Designing a minibinder against an Enterobacterales Vgr protein

The target is the Gp5/Type VI secretion system Vgr protein OB-fold domain-containing protein from Enterobacterales.

Target sequence: MNTLANIQEIARALRNMIRTGLVVETDLNAGRCRVQTGGMCTDWLQWLTHRAGRSRTWWAPSVGEQVLILAVGGELDTAFVLPGIYSGDNPAPSASADALHIRFPDGAVIEC

Starting binder: SLLGEYSRLVPQAADFIQRLRGQPEALGRYAQQLMGVKDAYDQAVADLSEPGLRRVARRFRGTVDRMRRAAS

Computed backbone of the complex, before any changes:
């Protein structure tokens, strides 16, 4: 087996498991979003939430939010979305080490 | 072989990612660890460093082992 080809195949496989992307569309009734990544756009994917059992949380990703996409072998049909990563368009809203800070689209803030 | 170990670990990690869909906090932690592995792998390749690739392989194996335990 060609060592360079093997190194490149491993790099591609690692890349395909974990991708970054930007949310381009949400379906709030289905709890799914579509993500732009690497020049392509995914089908409708679920996003991870803090709790997803009988106790469960709802906090949808925003259009334009940078996220991770977790995919098996580059197959995006089974991928899911992990919100969110700060970006130039949506930078960190705080530098505090000690506070919980939540910023909403209208500029409202909860901090404690 | 070293590269063979990577080739075996990749599908294991992918399988455990799928199995951990019901544990989002755990999956978030392991996704961050796997991003670190990807970055370190790329750096070791760029450096042409076999010792670097060995260190990254141990780190990758450790992450996969933790994912396996969390998925069981």
């Amino acid at each position: 087996m060609n060592t360079l080809a093997n190194i490149q195949e491993i790099a591609r496989a690692l890349r395909n498991m974990i991708r970054t992307g930007l949310v381009v569309e949400t379906d709030l009734n289905a709890g799914r979003c579509r993500v732009q990544t690497g020049g392509m756009c995914t089908d409708w994917l679920q996003w991870l939430t803090h709790r997803a059992g009988r106790s469960r949380t709802w906090w949808a990703p925003s259009v334009g939010e940078q996220v991770l996409i977790l995919a098996v072998g580059g197959e995006l049909d089974t991928a899911f979305v992990l919100p969110g990563i700060y970006s130039g368009d949506n930078p960190a809203p705080s530098a505090s080490a000690d506070a919980l800070h939540i910023r909403f689209p209208d500029g409202a803030v909860i901090e404690c | 072989s070293l590269l063979g170990e990577y080739s075996r670990l990749v599908p294991q990690a992918a399988d455990f990612i799928q199995r951990l869909r019901g544990q989002p906090e755990a999956l978030g932690r392991y996704a961050q660890q796997l991003m670190g592995v990807k970055d370190a792998y790329d750096q070791a390749v760029a450096d042409l460093s076999e010792p670097g690739l060995r260190r990254v392989a141990r780190r990758f194996r450790g992450t996969v082992d933790r994912m396996r335990r969390a998925a069981s």

All structures and binding outcomes here come from computation rather than measurement.

1. What do Y6R in binder helix 1 and V45I in helix 2 do to the starting design, the first parent? Result: They are expected to hurt. In the parent, Y6 rests on target I10 and V45 on target I7. The mutant cannot be placed reliably on the target. Arginine's charge may suit this nonpolar patch poorly, or isoleucine may crowd it.

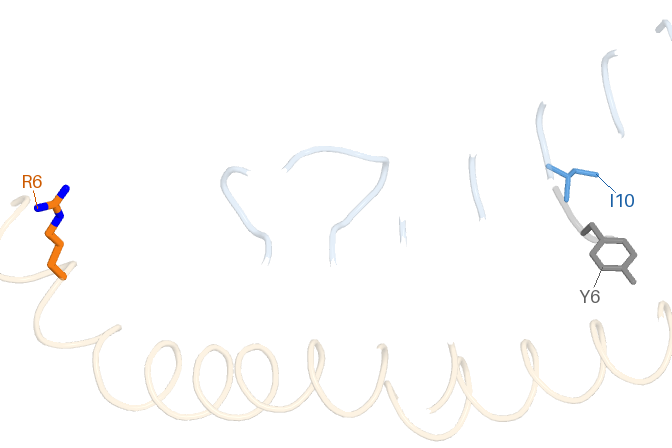
Y6R near target I10, overlaid on the parent's pose, with the old side chain gray, the new one orange and the target blue. These views use one predicted model apiece and draw its polar contacts as dashes; the description keeps to bonds found in a majority of the models.

2. How does the parent respond to L27Q and A31T, both in helix 2? Result: The pair is predicted to diminish binding. Binder L27 lies against target L70 and F80, while A31 grazes target I18, L68 and L70. The new contacts are uncertain, but both replacements bring polar groups to a greasy surface that probably offers them few hydrogen bonds.

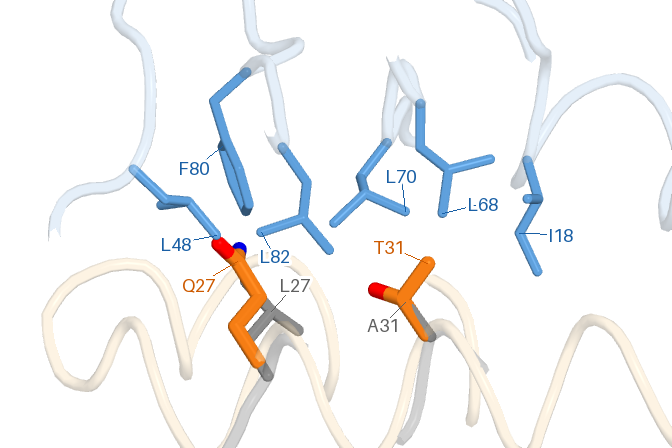
L27Q and A31T on the parent's pose, with target I18, L68, L70 and F80.

3. What about Y6Q in helix 1 with A31G in helix 2? Result: This mutant is expected to hurt binding, and its position on the target is unresolved. Glutamine replaces the ring beside target I10, and glycine removes a methyl group near target L68 and L70. Glycine may also loosen the helix, though neither replacement is tested alone.

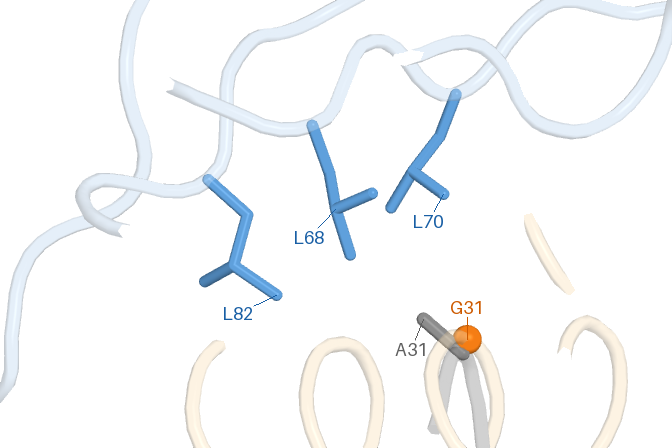
A31G on the parent's pose, with target L68, L70 and L82.

4. What follows from V10I in helix 1 and R21D in the loop after it? Result: Binding is predicted to diminish. Binder V10 contacts target A13 and L14, and R21 leans on target F80. No dependable model of the mutant complex emerges. Arginine's long side chain can lie along an aromatic ring, which short, negative aspartate probably cannot imitate.

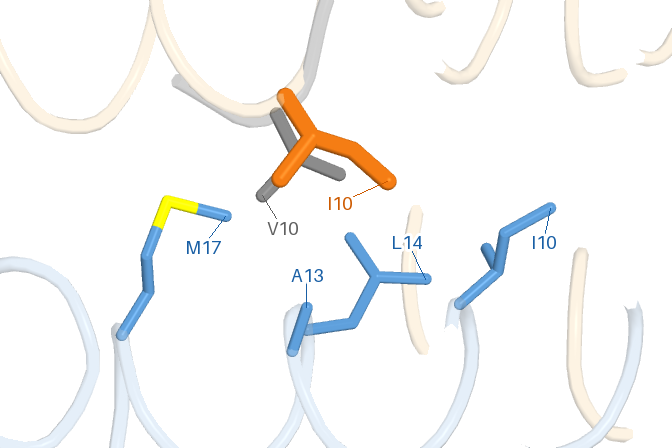
V10I on the parent's pose, with target I10, A13, L14 and M17.

5. Does R21K in that loop, paired with A14I in helix 1, help or hurt? Result: It is expected to hurt. Binder A14 fits against target M17 and V72, where isoleucine may be too bulky. Lysine keeps the charge but lacks arginine's flat end, which may matter beside target F80. Without a reliable pose, both explanations remain tentative.

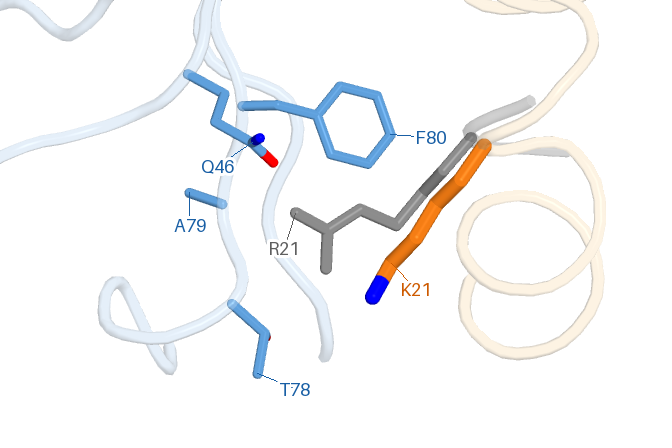
R21K on the parent's pose, with target Q46, T78, A79 and F80.

6. What happens with K38A and Y41L in helix 2? Result: They are predicted to diminish binding, so the starting design remains the parent. Binder K38 contacts target L14 and R15. Y41 covers target I10, A11 and L14 and hydrogen bonds to the backbone of target I7. The mutant's placement is unclear, but leucine's shorter reach and missing hydroxyl are plausible costs.

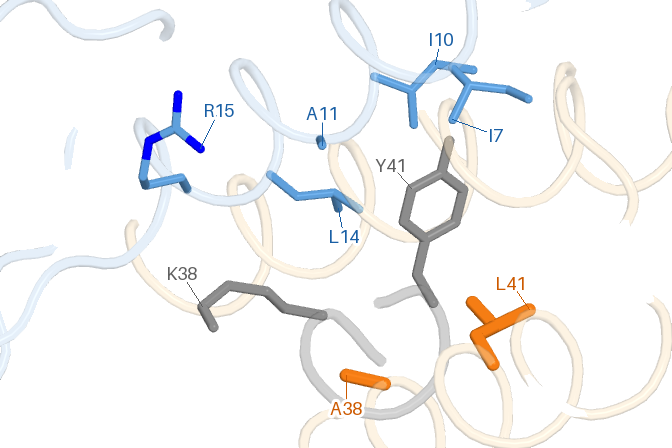
Y41L and K38A on the parent's pose, with target I7, I10, A11, L14 and R15.

7. How do L3M in helix 1 and D42E in helix 2 fare? Result: They are expected to help, and this mutant becomes the parent. Binder D42 only brushes target A11, whereas the longer E42 forms a salt bridge with target R15. M3 keeps leucine's contacts with target N6 and I7 but not I10, and binder V10 loses target L14. The salt bridge is the likelier benefit, although the replacements are not separated.

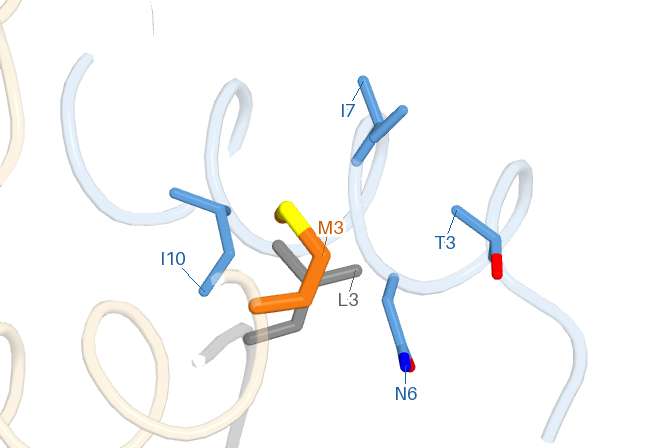
L3M with target T3, N6, I7 and I10.

8. What is the effect of M35L in helix 2 and L48E in the following loop? Result: The pair is predicted to boost binding and is carried forward. Binder L35 retains methionine's contacts with target T20 and L68 and adds I18, while binder A31 settles against target L70. Branched leucine may fit these strands more snugly. Binder position 48 has no lasting target contact before or after, so any contribution is probably indirect.

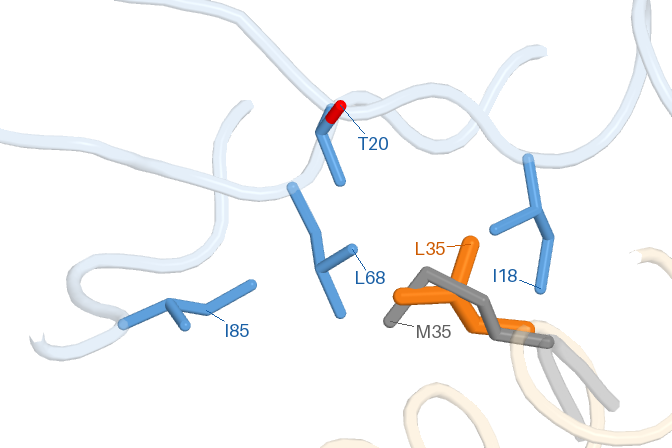
M35L with target I18, T20, L68 and I85.

9. What if this parent receives E42K in helix 2 and F60L in helix 3? Result: Binding is predicted to diminish sharply, with no trustworthy pose. Lysine puts a positive charge where E42 pairs with target R15, probably turning attraction into repulsion. Leucine also removes the binder ring that rests on target L14, which could add to the loss.

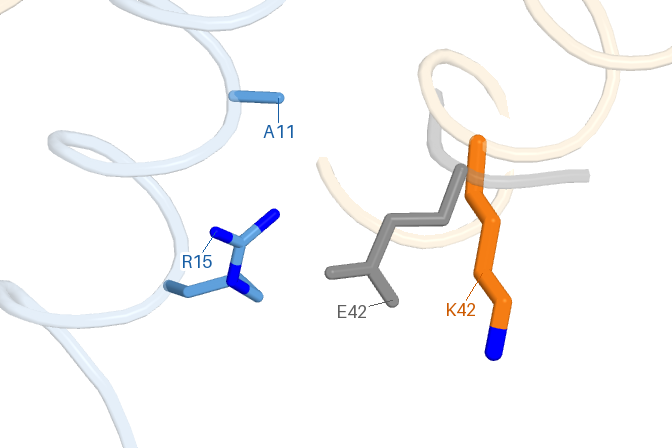
E42K with target A11 and R15.

10. How do E25Q and L27F, early in helix 2, compare with the parent? Result: They are expected to hurt greatly. In the parent, E25 hydrogen bonds to target H50, and L27 nestles against target L70 and F80. The mutant's contacts cannot be assigned. Glutamine can still hydrogen bond, so crowding by the larger, rigid phenylalanine seems the more plausible cause.

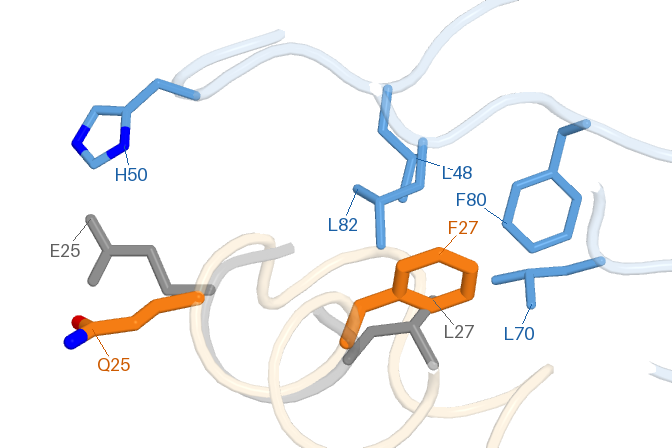
L27F and E25Q on the parent's pose, with target H50, L70, F80 and L82.

11. What comes of A13L in helix 1 together with R21K in the loop? Result: The mutant is predicted to diminish binding substantially, and its docking is uncertain. Binder A13 meets target M17, perhaps leaving little room for leucine. R21K, beside target F80, also appears in mutant 5, but each time an alanine is enlarged too, so the blame cannot be assigned.

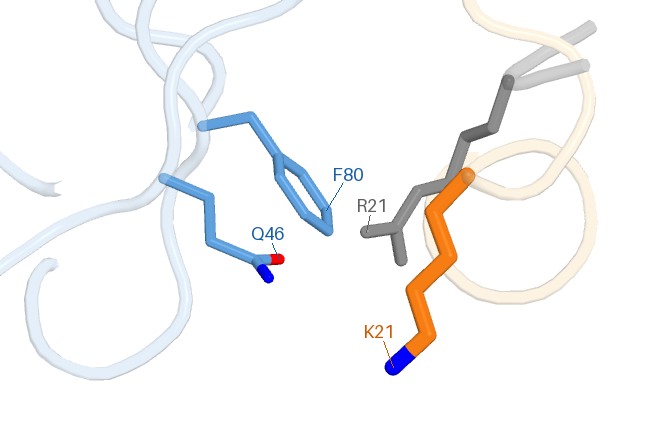
R21K with target Q46 and F80.

12. Do E25I and A31K in helix 2 help or hurt? Result: They are expected to hurt severely. Isoleucine cannot keep E25's hydrogen bond to target H50, and lysine replaces a small side chain tucked against target L70. No convincing pose is found, but burying a long, charged residue in that hydrophobic patch is probably costly.

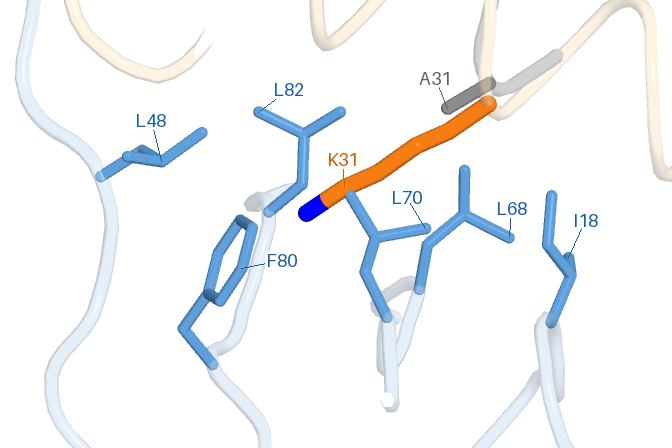
A31K on the parent's pose, with target I18, L68, L70 and L82.

13. What do G28A and the reversion L35M do in helix 2? Result: They are predicted to diminish binding. Binder position 28 only skims target L82 with either residue. M35 keeps target I18 but gives up leucine's contacts with target T20 and L68. Together with mutant 8, this suggests that leucine fills the site better, though both comparisons include a second replacement.

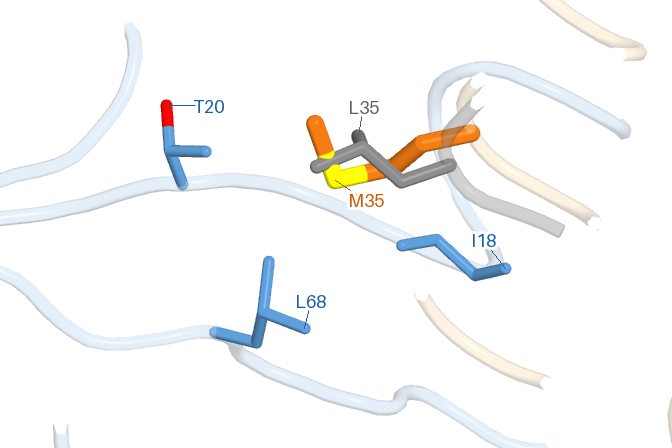
L35M with target I18, T20 and L68.

14. How does a mutant with I17V in helix 1 and L35Y in helix 2 perform? Result: The replacements are expected to hurt considerably, and the parent stays. Binder I17 reaches target M17, L70 and F80, while L35 sits on target I18, T20 and L68. The new arrangement is unresolved; valine may underfill one site and tyrosine overfill the other.

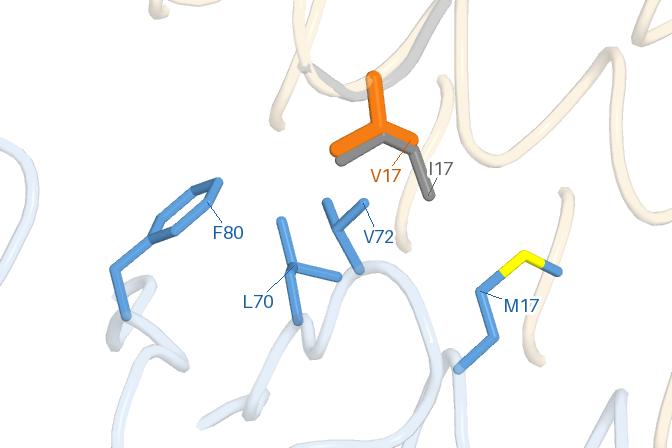
I17V on the parent's pose, with target M17, L70, V72 and F80.

15. What happens with Y6A in helix 1 and K38A in helix 2? Result: They are predicted to boost binding greatly, giving a new parent. Binder A6 retains little of tyrosine's contact with target I10, while A38 keeps target L14 and R15 and adds A11. Elsewhere, binder M3, I17 and R21 gain target T3, I18 and L48, respectively. Binder A13 and I17 lose target M17, and A31 loses target L70.

Smaller side chains may let the helices settle differently, though these exchanges do not explain the size of the gain. K38A also appears in mutant 6, which casts suspicion on Y41L there. Likewise, loss of the Y6 ring alone seems unlikely to explain mutants 1 and 3.

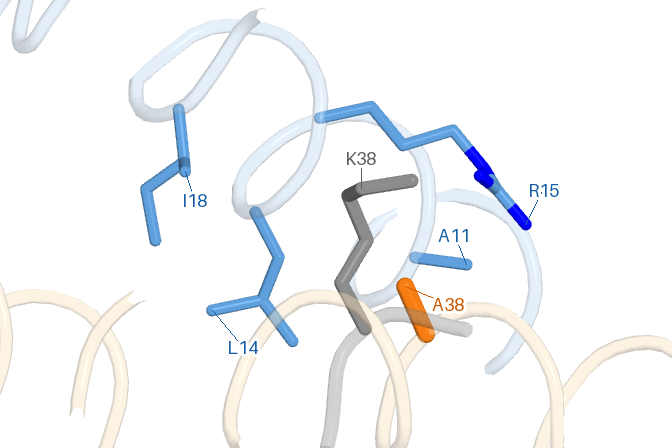
K38A with target A11, L14, R15 and I18.

16. What do V10I in helix 1 and E25A in helix 2 do to this parent? Result: Predicted binding is about the same, and the parent is kept. Binder V10 touches target I10, whereas the new isoleucine touches target A13 and L14. A25 gives up glutamate's contact with target H50. Both replacements may be tolerated, or their effects may cancel. Tolerance would point to R21D, L27F and A31K as the liabilities in mutants 4, 10 and 12.

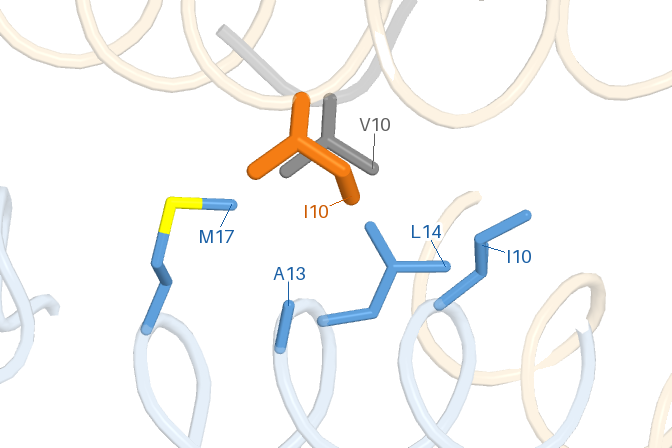
V10I with target I10, A13, L14 and M17.

The best design overall is mutant 15, which carries L3M, Y6A, M35L, K38A, D42E and L48E. It is predicted to bind far better than the start, with a confidently modelled interface.

Final binder: SLMGEASRLVPQAADFIQRLRGQPEALGRYAQQLLGVADAYEQAVADESEPGLRRVARRFRGTVDRMRRAAS

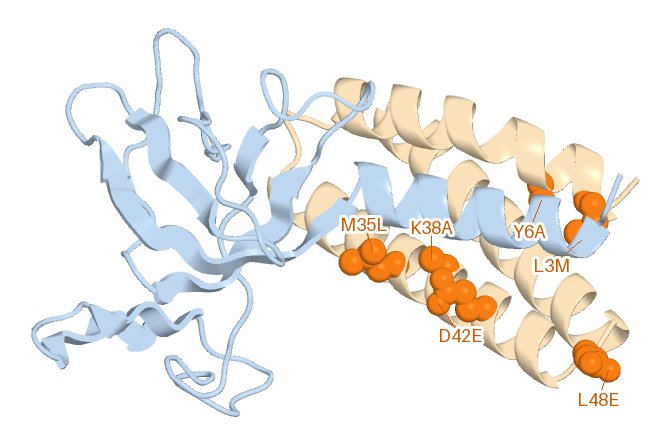
The final complex, with the target pale blue, the binder pale orange and side chains that differ from the start as orange spheres.

Against the target helix bearing I7, I10, A11 and L14, the predictions favor a largely nonpolar binder face made of M3, V10, L34, V37, Y41, V45, L53 and F60, with alanines together at 6 and 38. Beside it, they favor acidic partners for target R15, which forms salt bridges with binder D39 and E42 in the final model.

Over the target's strands, around I18, L70 and L82, they favor medium-sized aliphatic side chains at binder I17, L27 and L35, with a small alanine at 31. Binder R21 lies against target L48 and F80, while E25's contact with target H50 may be dispensable.

The predictions argue against a positive charge at binder position 42, polar or charged residues at 27 and 31, aromatic rings at 27 and 35, enlarging A13 or A14, and replacing R21 or Y41. Because every mutant carries two replacements, each of these single-position preferences is an inference.